User: My target is an AsnC family transcriptional regulator from Chromatiales, and my binder is an antibody Fv. What is the site like?

Target: MDTEELHLQVLRLLDDNPHLSQRQIAGELGLSVGKTNYAVRSVIERGWVKAQNFSHSPNKRRYLYRLTPAGVSEKAQLAYRHLQRKRAEHERLMQEIEQLRAEVEAADKTPAADDAPTRNPGQS

Starting Fv: VH: QLQLQESGPGLVKPSETLTLTCTVSGGSVSDLPSAWVWIRQPPGKGLEWIGHIINPRYISYNPSLKSRVTVSVDTSKNQFSLKLNSVAATDTALYYCARLLAEDGSDALDIWGQGTLVTVSS VL: QSALTQPASVSGSPGQSITISCTGTSSDIGDYNFVSWYQQHPGKAPELMIYKVSKRPSGVSDRFSGSKSGNTASLTISGLQAEDEADYYCSSSAFDDALVFGGGTKLTVL

The predicted pose of the binder on its target:
């Protein structure tokens, strides 16, 4: 996961779930708690997220998260750039699928013998 | 260059609703990274934040005004608006619209309108 | 009342430096770096002078500087000029994105 994807996922998660613990955030992102801590601190240091400690509870320290206006803007810009990357990948994949389809169709139209050699259709 | 222009009535009767509109030129109300802000200043007094909007999901209001205030954006007219219900003499002020600069991780008001005086009287 | 406290007035002579203070809470100033300063001449809209505690927008003189220590932000104007005579407001954006202003400081250039 590149840095922009990570920032986008952190911003989305905190926007939708402002009360998560760092362990819960780590679970949602599939990351270590240490790497999650760096990612959350990064978005806070960049001014995209504010965190407020509200652990008046005797149990554990808890944070409430809120996207700043800059964070809302960054989330949208990251989503746009991520969409453009996904569109490019989709176009590459569509080209690969069409090439593979043509290879399969050519193989189906040229029966060579009754006992054709064992070939995997995806190996050309 | 982005410019902001307030418009609306100069006189409003007590208990009625004040509606102000800010027209954006040289840019779009849909452009990020911006938030659209209403500020007021009673004559001879300081600045008071009323509220701001980035988009319909991200709206913030001054808690002291929250029960009476609505801020909205009209993208087709490139405008954002303030509605303040049940006005009283204490709502007499110079009303400004402004842009909150969201770039560089800031909450600064970098562009202001000229201001429009609204008087609440008989 | 105003969440940010500023002196009502300050004065200085041309060429001097002056400092305007802005004191709030940890949730307004101490924990976050969203302090801005605005200059307002009579009959005019405010103008942004400093943001993010110490940054200057393009076109603002380097005679204007900002800093923060604990729960107090400061605007310093060096080399005072007659045109610096104005009202100055600090602002902060707290956790809940509430924008709060100080009460304003009238700067007189003697």
């Amino acid at each position: 996961m590149d840095t922009e994807e990570l920032h986008l996922q952190v911003l989305r998660l905190l926007d939708d779930n402002p009360h998560l613990s760092q362990r819960q955030i780590a679970g949602e992102l599939g990351l270590s708690v240490g790497k999650t801590n760096y990612a959350v601190r990064s978005v806070i240091e960049r001014g995209w997220v504010k965190a407020q400690n509200f652990s008046h509870s005797p149990n554990k320290r808890r944070y409430l998260y809120r996207l700043t206006p800059a964070g809302v803007s960054e989330k949208a810009q990251l989503a746009y750039r991520h969409l453009q990357r996904k569109r490019a990948e989709h176009e590459r994949l569509m080209q690969e699928i069409e090439q593979l389809r043509a290879e399969v169709e050519a193989a189906d139209k040229t029966p060579a013998a009754d006992d054709a050699p064992t070939r995997n259709p995806g190996q050309s | 260059q982005l410019q902001l222009q307030e418009s609306g009535p100069g006189l409003v009767k007590p208990s009625e609703t004040l509606t102000l509109t800010c027209t954006v030129s040289g840019g779009s109300v849909s452009d990020l990274p911006s938030a659209w802000v209403w500020i007021r200043q009673p004559p001879g007094k300081g600045l008071e934040w009323i509220g701001h909007i980035i988009n319909p999901r991200y709206i913030s209001y001054n808690p002291s005004l929250k029960s009476r205030v609505t801020v909205s954006v009209d993208t087709s007219k490139n405008q954002f608006s303030l509605k303040l219900n049940s006005v009283a003499a204490t709502d007499t002020a110079l009303y400004y619209c402004a842009r909150l600069l969201a770039e560089d991780g800031s909450d600064a008001l970098d562009i202001w309108g000229q201001g429009t005086l609204v008087t609440v009287s008989s | 009342q105003s969440a940010l406290t500023q002196p009502a007035s300050v004065s200085g002579s041309p060429g001097q430096s002056i400092t305007i203070s802005c004191t709030g809470t940890s949730s307004d100033i101490g924990d976050y770096n969203f302090v801005s300063w605005y200059q307002q001449h009579p009959g005019k809209a405010p103008e942004l002078m400093i943001y993010k505690v110490s940054k200057r927008p393009s076109g603002v003189s380097d005679r204007f500087s900002g800093s923060k220590s604990g729960n107090t932000a400061s605007l310093t104007i060096s080399g005072l000029q007659a045109e610096d005579e104005a009202d100055y407001y600090c602002s902060s954006s707290a956790f809940d994105d509430a924008l709060v202003f100080g009460g304003g400081t009238k700067l007189t250039v003697l």

Expert: The site spans strands, adjoining loops and helices of the target. Every structure here, and every gain, loss or tie, is a computed estimate rather than a measurement. Numbering is sequential along each chain. Binder residues carry VH or VL, and all others belong to the target.

User: What does VL A94T do? The alanine's backbone hydrogen-bonds to K50.

Expert: This candidate ranks higher and becomes the running best. Threonine keeps the bond, while VH L32 gains contact with Q77 and VL D97 loses its salt bridge to R66. These shifts don't clearly explain the gain.

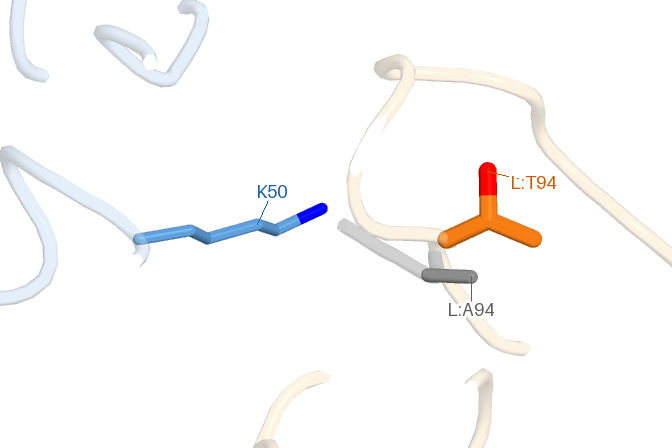
VL A94T beside target K50, with the old side chain gray, the new one orange and the target blue. Only one of the repeated predictions is pictured each time, with dashes for its possible hydrogen bonds; a bond that most other predictions lack is treated as absent in the text.

User: What about VH P33G and VH Y58S with VL Y32G and VL D97F? The proline grazes S73 and Q77. VH Y58 hydrogen-bonds to D15 and K75 and meets V72. VL Y32 lies against K50 and bonds to the A51 backbone, and VL D97 touches P69.

Expert: Predicted affinity is far lower, and no reliable pose emerges. Losing both tyrosines may remove important anchors, but the effects can't be separated.

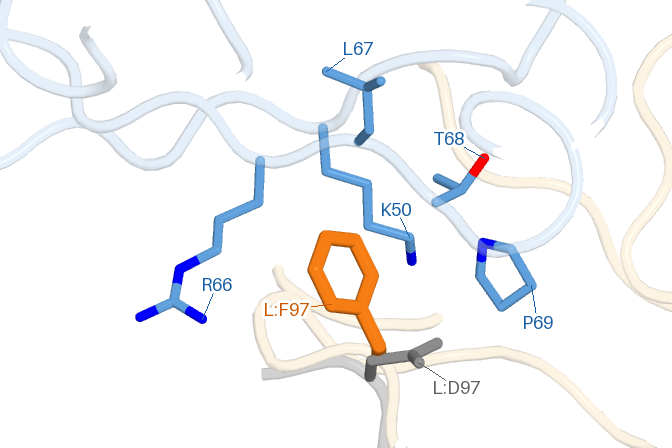
VL D97F with target K50 and R66 through P69.

User: And VH N55S with VL T94I? The asparagine skims V72, and the threonine has that backbone bond to K50.

Expert: The pair is expected to hurt. Serine makes no lasting contact, isoleucine keeps the bond, and VH D107 now meets P69. The contacts leave the cause unclear.

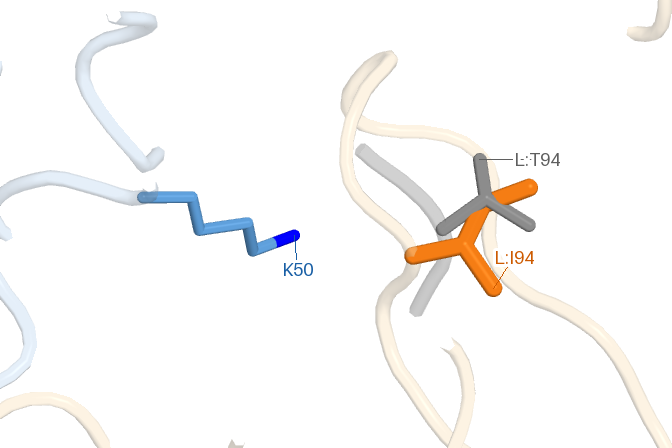
VL T94I beside target K50.

User: Suppose VH N55V comes with VL D97R, replacing the asparagine near V72 and the aspartate on P69?

Expert: That is predicted to strengthen binding, so both edits join the running best. Valine still only skims V72, and VH D107 meets P69. Arginine lies along R66, L67, T68 and P69 and hydrogen-bonds to the L67 backbone. Its reach plausibly outweighs repulsion from R66, though neither edit is tested alone.

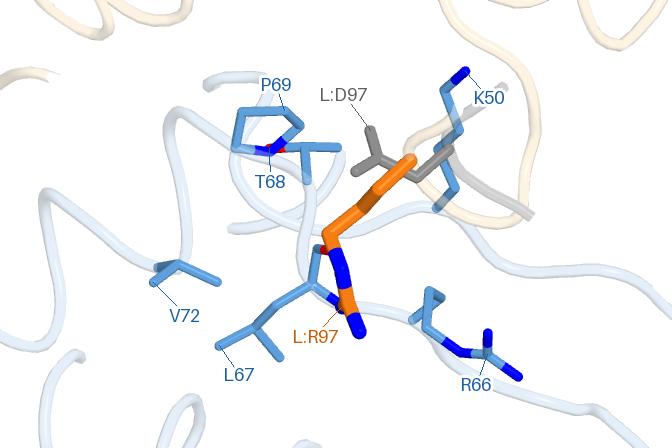
VL D97R with target K50, R66 through P69, and V72.

User: How does VH D107L fare? The aspartate rests against P69.

Expert: It ranks far lower. Leucine covers P69 and A70, and VL A98 reaches P69. However, VH Y58 loses its packing against D15, VL F95 loses Y65, and VL T94 loses its K50 bond. With these neighbors, fitting leucine may disturb the wider interface.

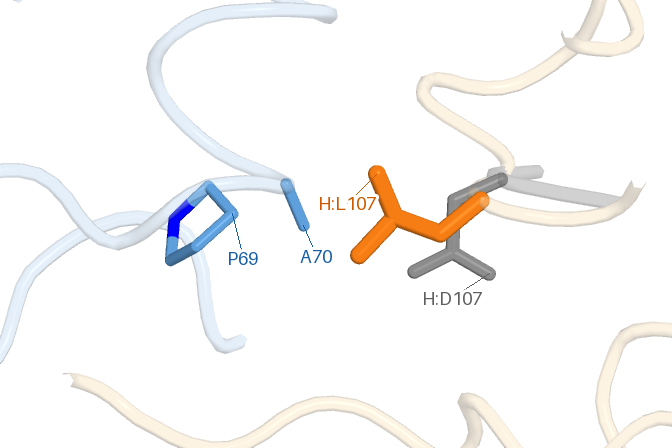
VH D107L near target P69 and A70, with the old binder laid onto the new pose.

User: What about VH P33G alone, where proline grazes S73 and Q77?

Expert: Predicted affinity is about the same, and the running best stays. Glycine's backbone bonds to S73 and VH D107 bonds to the A70 backbone, but VL T94 loses its K50 bond. VH L32 trades A76 and Q77 for Y80. Gains and losses may cancel.

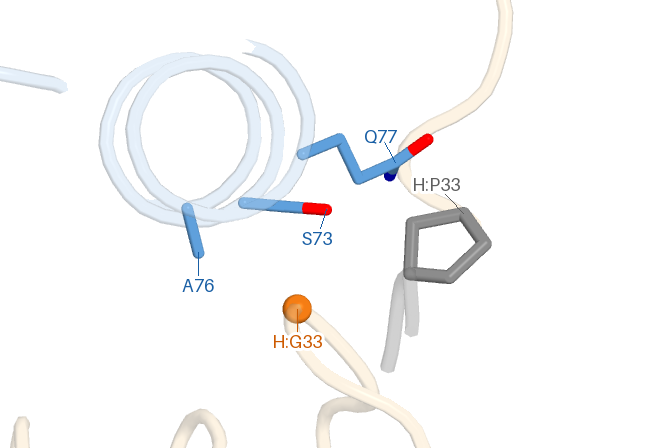
VH P33G with target S73, A76 and Q77.

User: What if VH P33G and VH D107L accompany VH P56L and VL S93F? VH P56 brushes A76, and the serine's backbone bonds to K50.

Expert: The candidate ranks higher, and all four edits enter the running best. VL F93 keeps the backbone bond and adds packing against P69, while VH L107 covers P69 and A70. VH G33 and VH L56 make little or no contact, but VH L32 gains S73 and Y80, and VH V55 reaches A76. Enclosing P69 in nonpolar side chains may help. Since VH D107L alone is expected to hurt badly, its effect seems to depend on the accompanying edits.

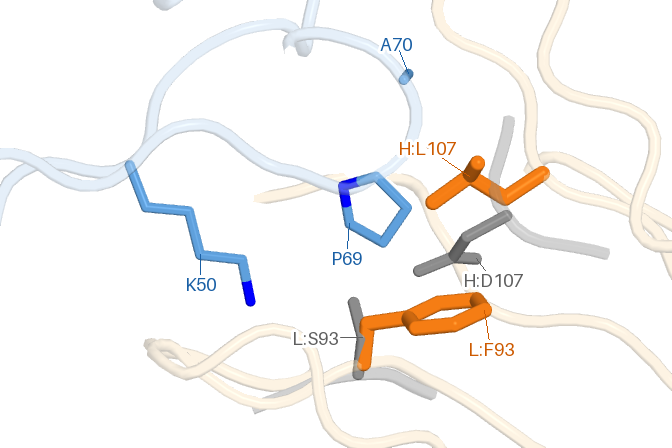
VL S93F and VH D107L with target K50, P69 and A70.

User: How about VH L32Y with VL Y32L, VL F95M and VL D96E? VH L32 touches S73, A76, Q77 and Y80, and VL Y32 holds K50 and A51. VL F95 spans K50 through Q52 and L64 through R66, and VL D96 forms a salt bridge with R66.

Expert: Together they are predicted to weaken binding greatly. The Fv sits differently: VL M95 lands on Q77 and Y80, VH Y32 grazes T68, VL L32 grazes A76, and VL E96 has no stable partner. Removing two aromatic rings may release the target's strands.

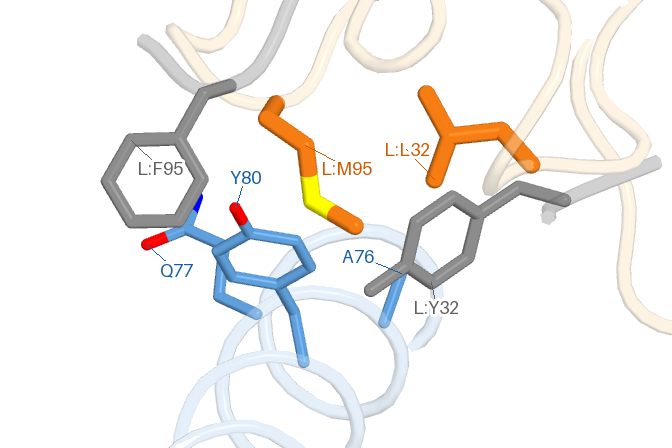
VL F95M and VL Y32L with target A76, Q77 and Y80, the old binder laid onto the new pose.

User: And VH L32G, VH Y58N, VL Y32D and VL R97I? In order, the old residues touch the helix around A76; D15, V72 and K75; K50 and A51; and R66 through P69 plus V72.

Expert: This ranks far lower, with no dependable pose. Shrinking side chains across so many patches probably leaves too little support.

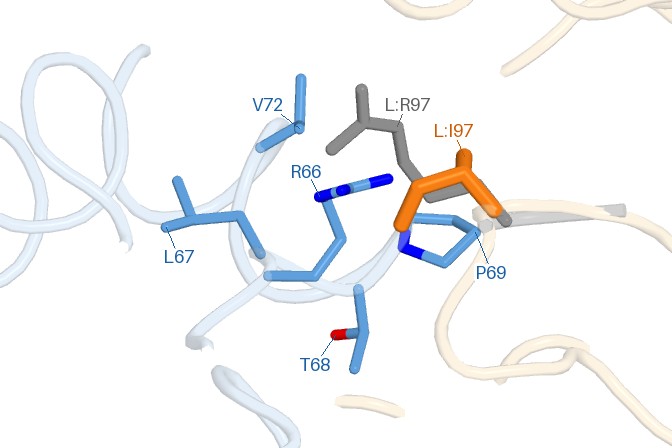
VL R97I with target R66 through P69 and V72, the candidate laid onto the earlier pose.

User: What does VL Y32D do by itself, replacing the tyrosine on K50 and A51?

Expert: Predicted affinity is much lower. Aspartate only brushes I44, and VL F34 loses G47, K50 and T68. The ring likely both cradles the lysine's hydrocarbon stem and steadies its aromatic neighbor, which a short acid cannot do despite its complementary charge.

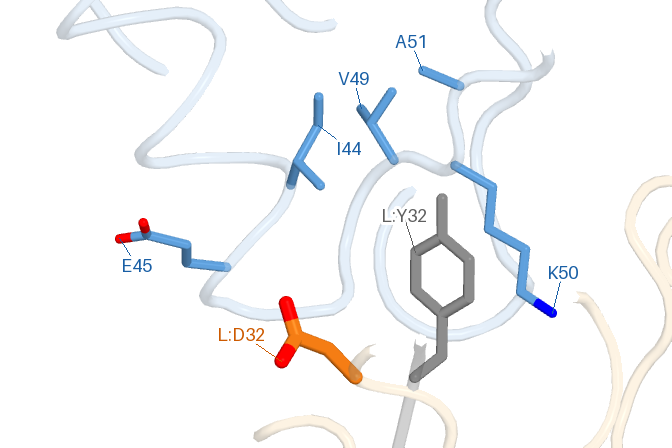
VL Y32D with target I44, E45 and V49 through A51.

User: What about VH G105Q with VL R97V? Glycine lightly touches R46, W48 and A70, while arginine covers R66 through P69 and V72.

Expert: These edits are expected to hurt. Glutamine bonds to the E45 backbone and leans on R46, but valine retains only T68 and P69. Losing arginine's reach and its L67 bond may cost more than glutamine adds.

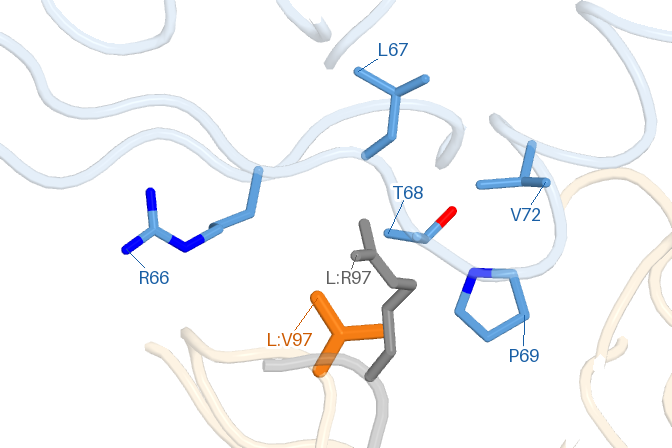
VL R97V with target R66 through P69 and V72.

User: And VH A102D, VH G105W, VL F93Y and VL R97D? Besides that same glycine and arginine, this replaces an alanine whose backbone bonds to S73 and the phenylalanine contacting K50 and P69.

Expert: The candidate ranks far lower and cannot be placed with confidence. Added bulk and acidic groups may suit this snug region poorly, but no single edit can be blamed.

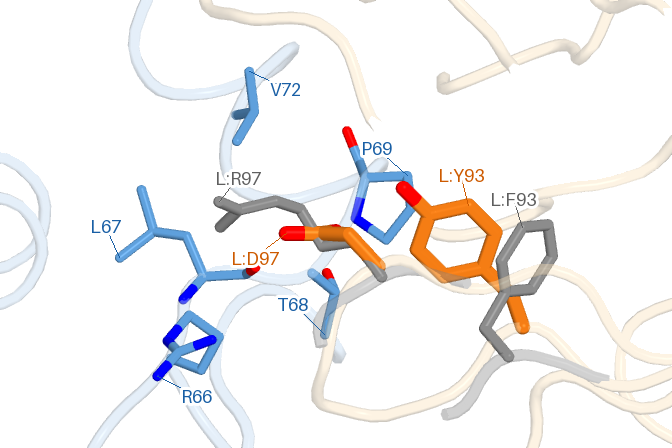
VL R97D and VL F93Y with target R66 through P69 and V72, the candidate laid onto the earlier pose.

User: How do VH V55N, VH L56V, VH L107I and VH L109I fare? VH V55 touches A76, VH L107 covers P69 and A70, and the other two lack consistent contacts.

Expert: They rank about level, so the running best is unchanged. Asparagine bonds to the V72 backbone, VH I107 keeps only P69, and the other two remain unengaged. VH R57 is no longer close to the like charge of K75. These look like small, offsetting trades.

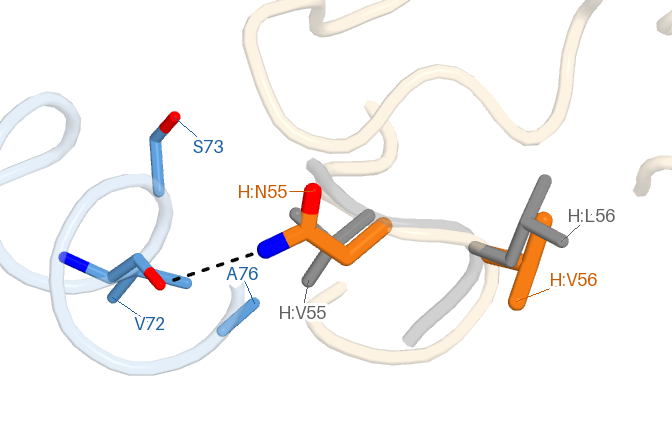
VH V55N and VH L56V with target V72, S73 and A76.

User: What of VH L32G, VH L107E, VL Y32D and VL R97I? The leucines meet the helix around A76 and the P69–A70 patch, the tyrosine K50 and A51, and the arginine the stretch around L67.

Expert: Binding is predicted to weaken sharply, and no trustworthy pose results. VL Y32D is damaging even alone, so it may account for much of this.

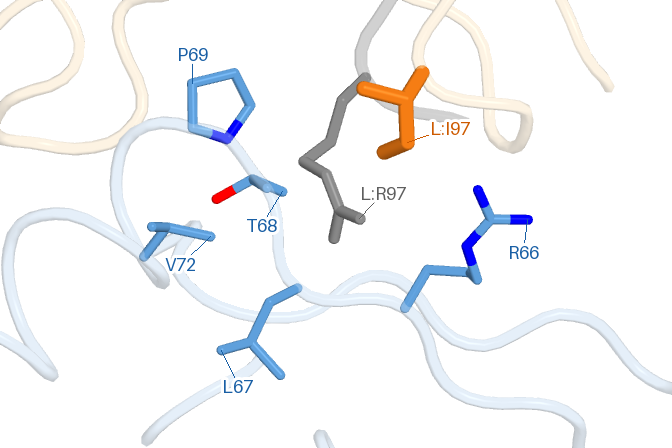
VL R97I with target R66 through P69 and V72.

User: And VL Y32G with VL R97F, replacing the tyrosine on K50 and the arginine bonded to L67?

Expert: Predicted affinity is far lower, with the pose uncertain. Glycine has no ring to offer K50, and phenylalanine's side chain cannot donate a hydrogen bond, so either edit could contribute.

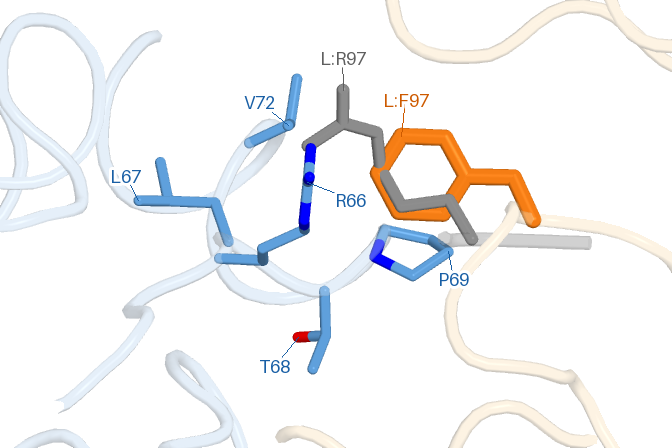
VL R97F with target R66 through P69 and V72.

User: Which design is best overall?

Expert: The one carrying VH P33G, VH N55V, VH P56L and VH D107L with VL S93F, VL A94T and VL D97R. It ranks far higher than the start, and its interface is confidently predicted.

Its sequence: VH: QLQLQESGPGLVKPSETLTLTCTVSGGSVSDLGSAWVWIRQPPGKGLEWIGHIIVLRYISYNPSLKSRVTVSVDTSKNQFSLKLNSVAATDTALYYCARLLAEDGSLALDIWGQGTLVTVSS VL: QSALTQPASVSGSPGQSITISCTGTSSDIGDYNFVSWYQQHPGKAPELMIYKVSKRPSGVSDRFSGSKSGNTASLTISGLQAEDEADYYCSSFTFDRALVFGGGTKLTVL

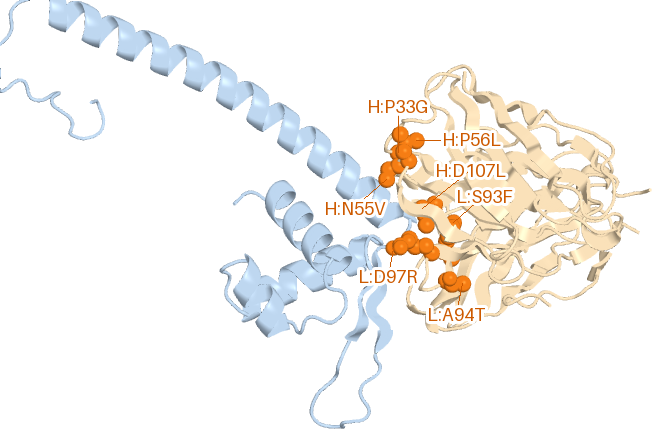
The whole final complex, target pale blue and binder pale orange, with side chains that differ from the start as orange spheres.

User: So what does this target want from a binder?

Expert: The predictions favor aromatic rings around K50 and the strands: VL Y32, which has the clearest evidence, alongside VL F34 and VL F95. They favor a long hydrogen-bond donor, VL R97, reaching the L67 backbone, with acidic VL D96 pairing with R66. Nonpolar VL F93 and VH L107 cover P69, though they are favored only as part of a combination. On the helices, the modelled interface uses aliphatic VH L32, VH I54 and VH V55, plus VH Y58 bonding to D15 and K75.

The predictions argue against replacing VL Y32, shortening VL R97, introducing VH D107L alone or stripping several large contact residues at once. Near this target's basic residues, they seem to favor packing and backbone hydrogen bonds over simple charge matching.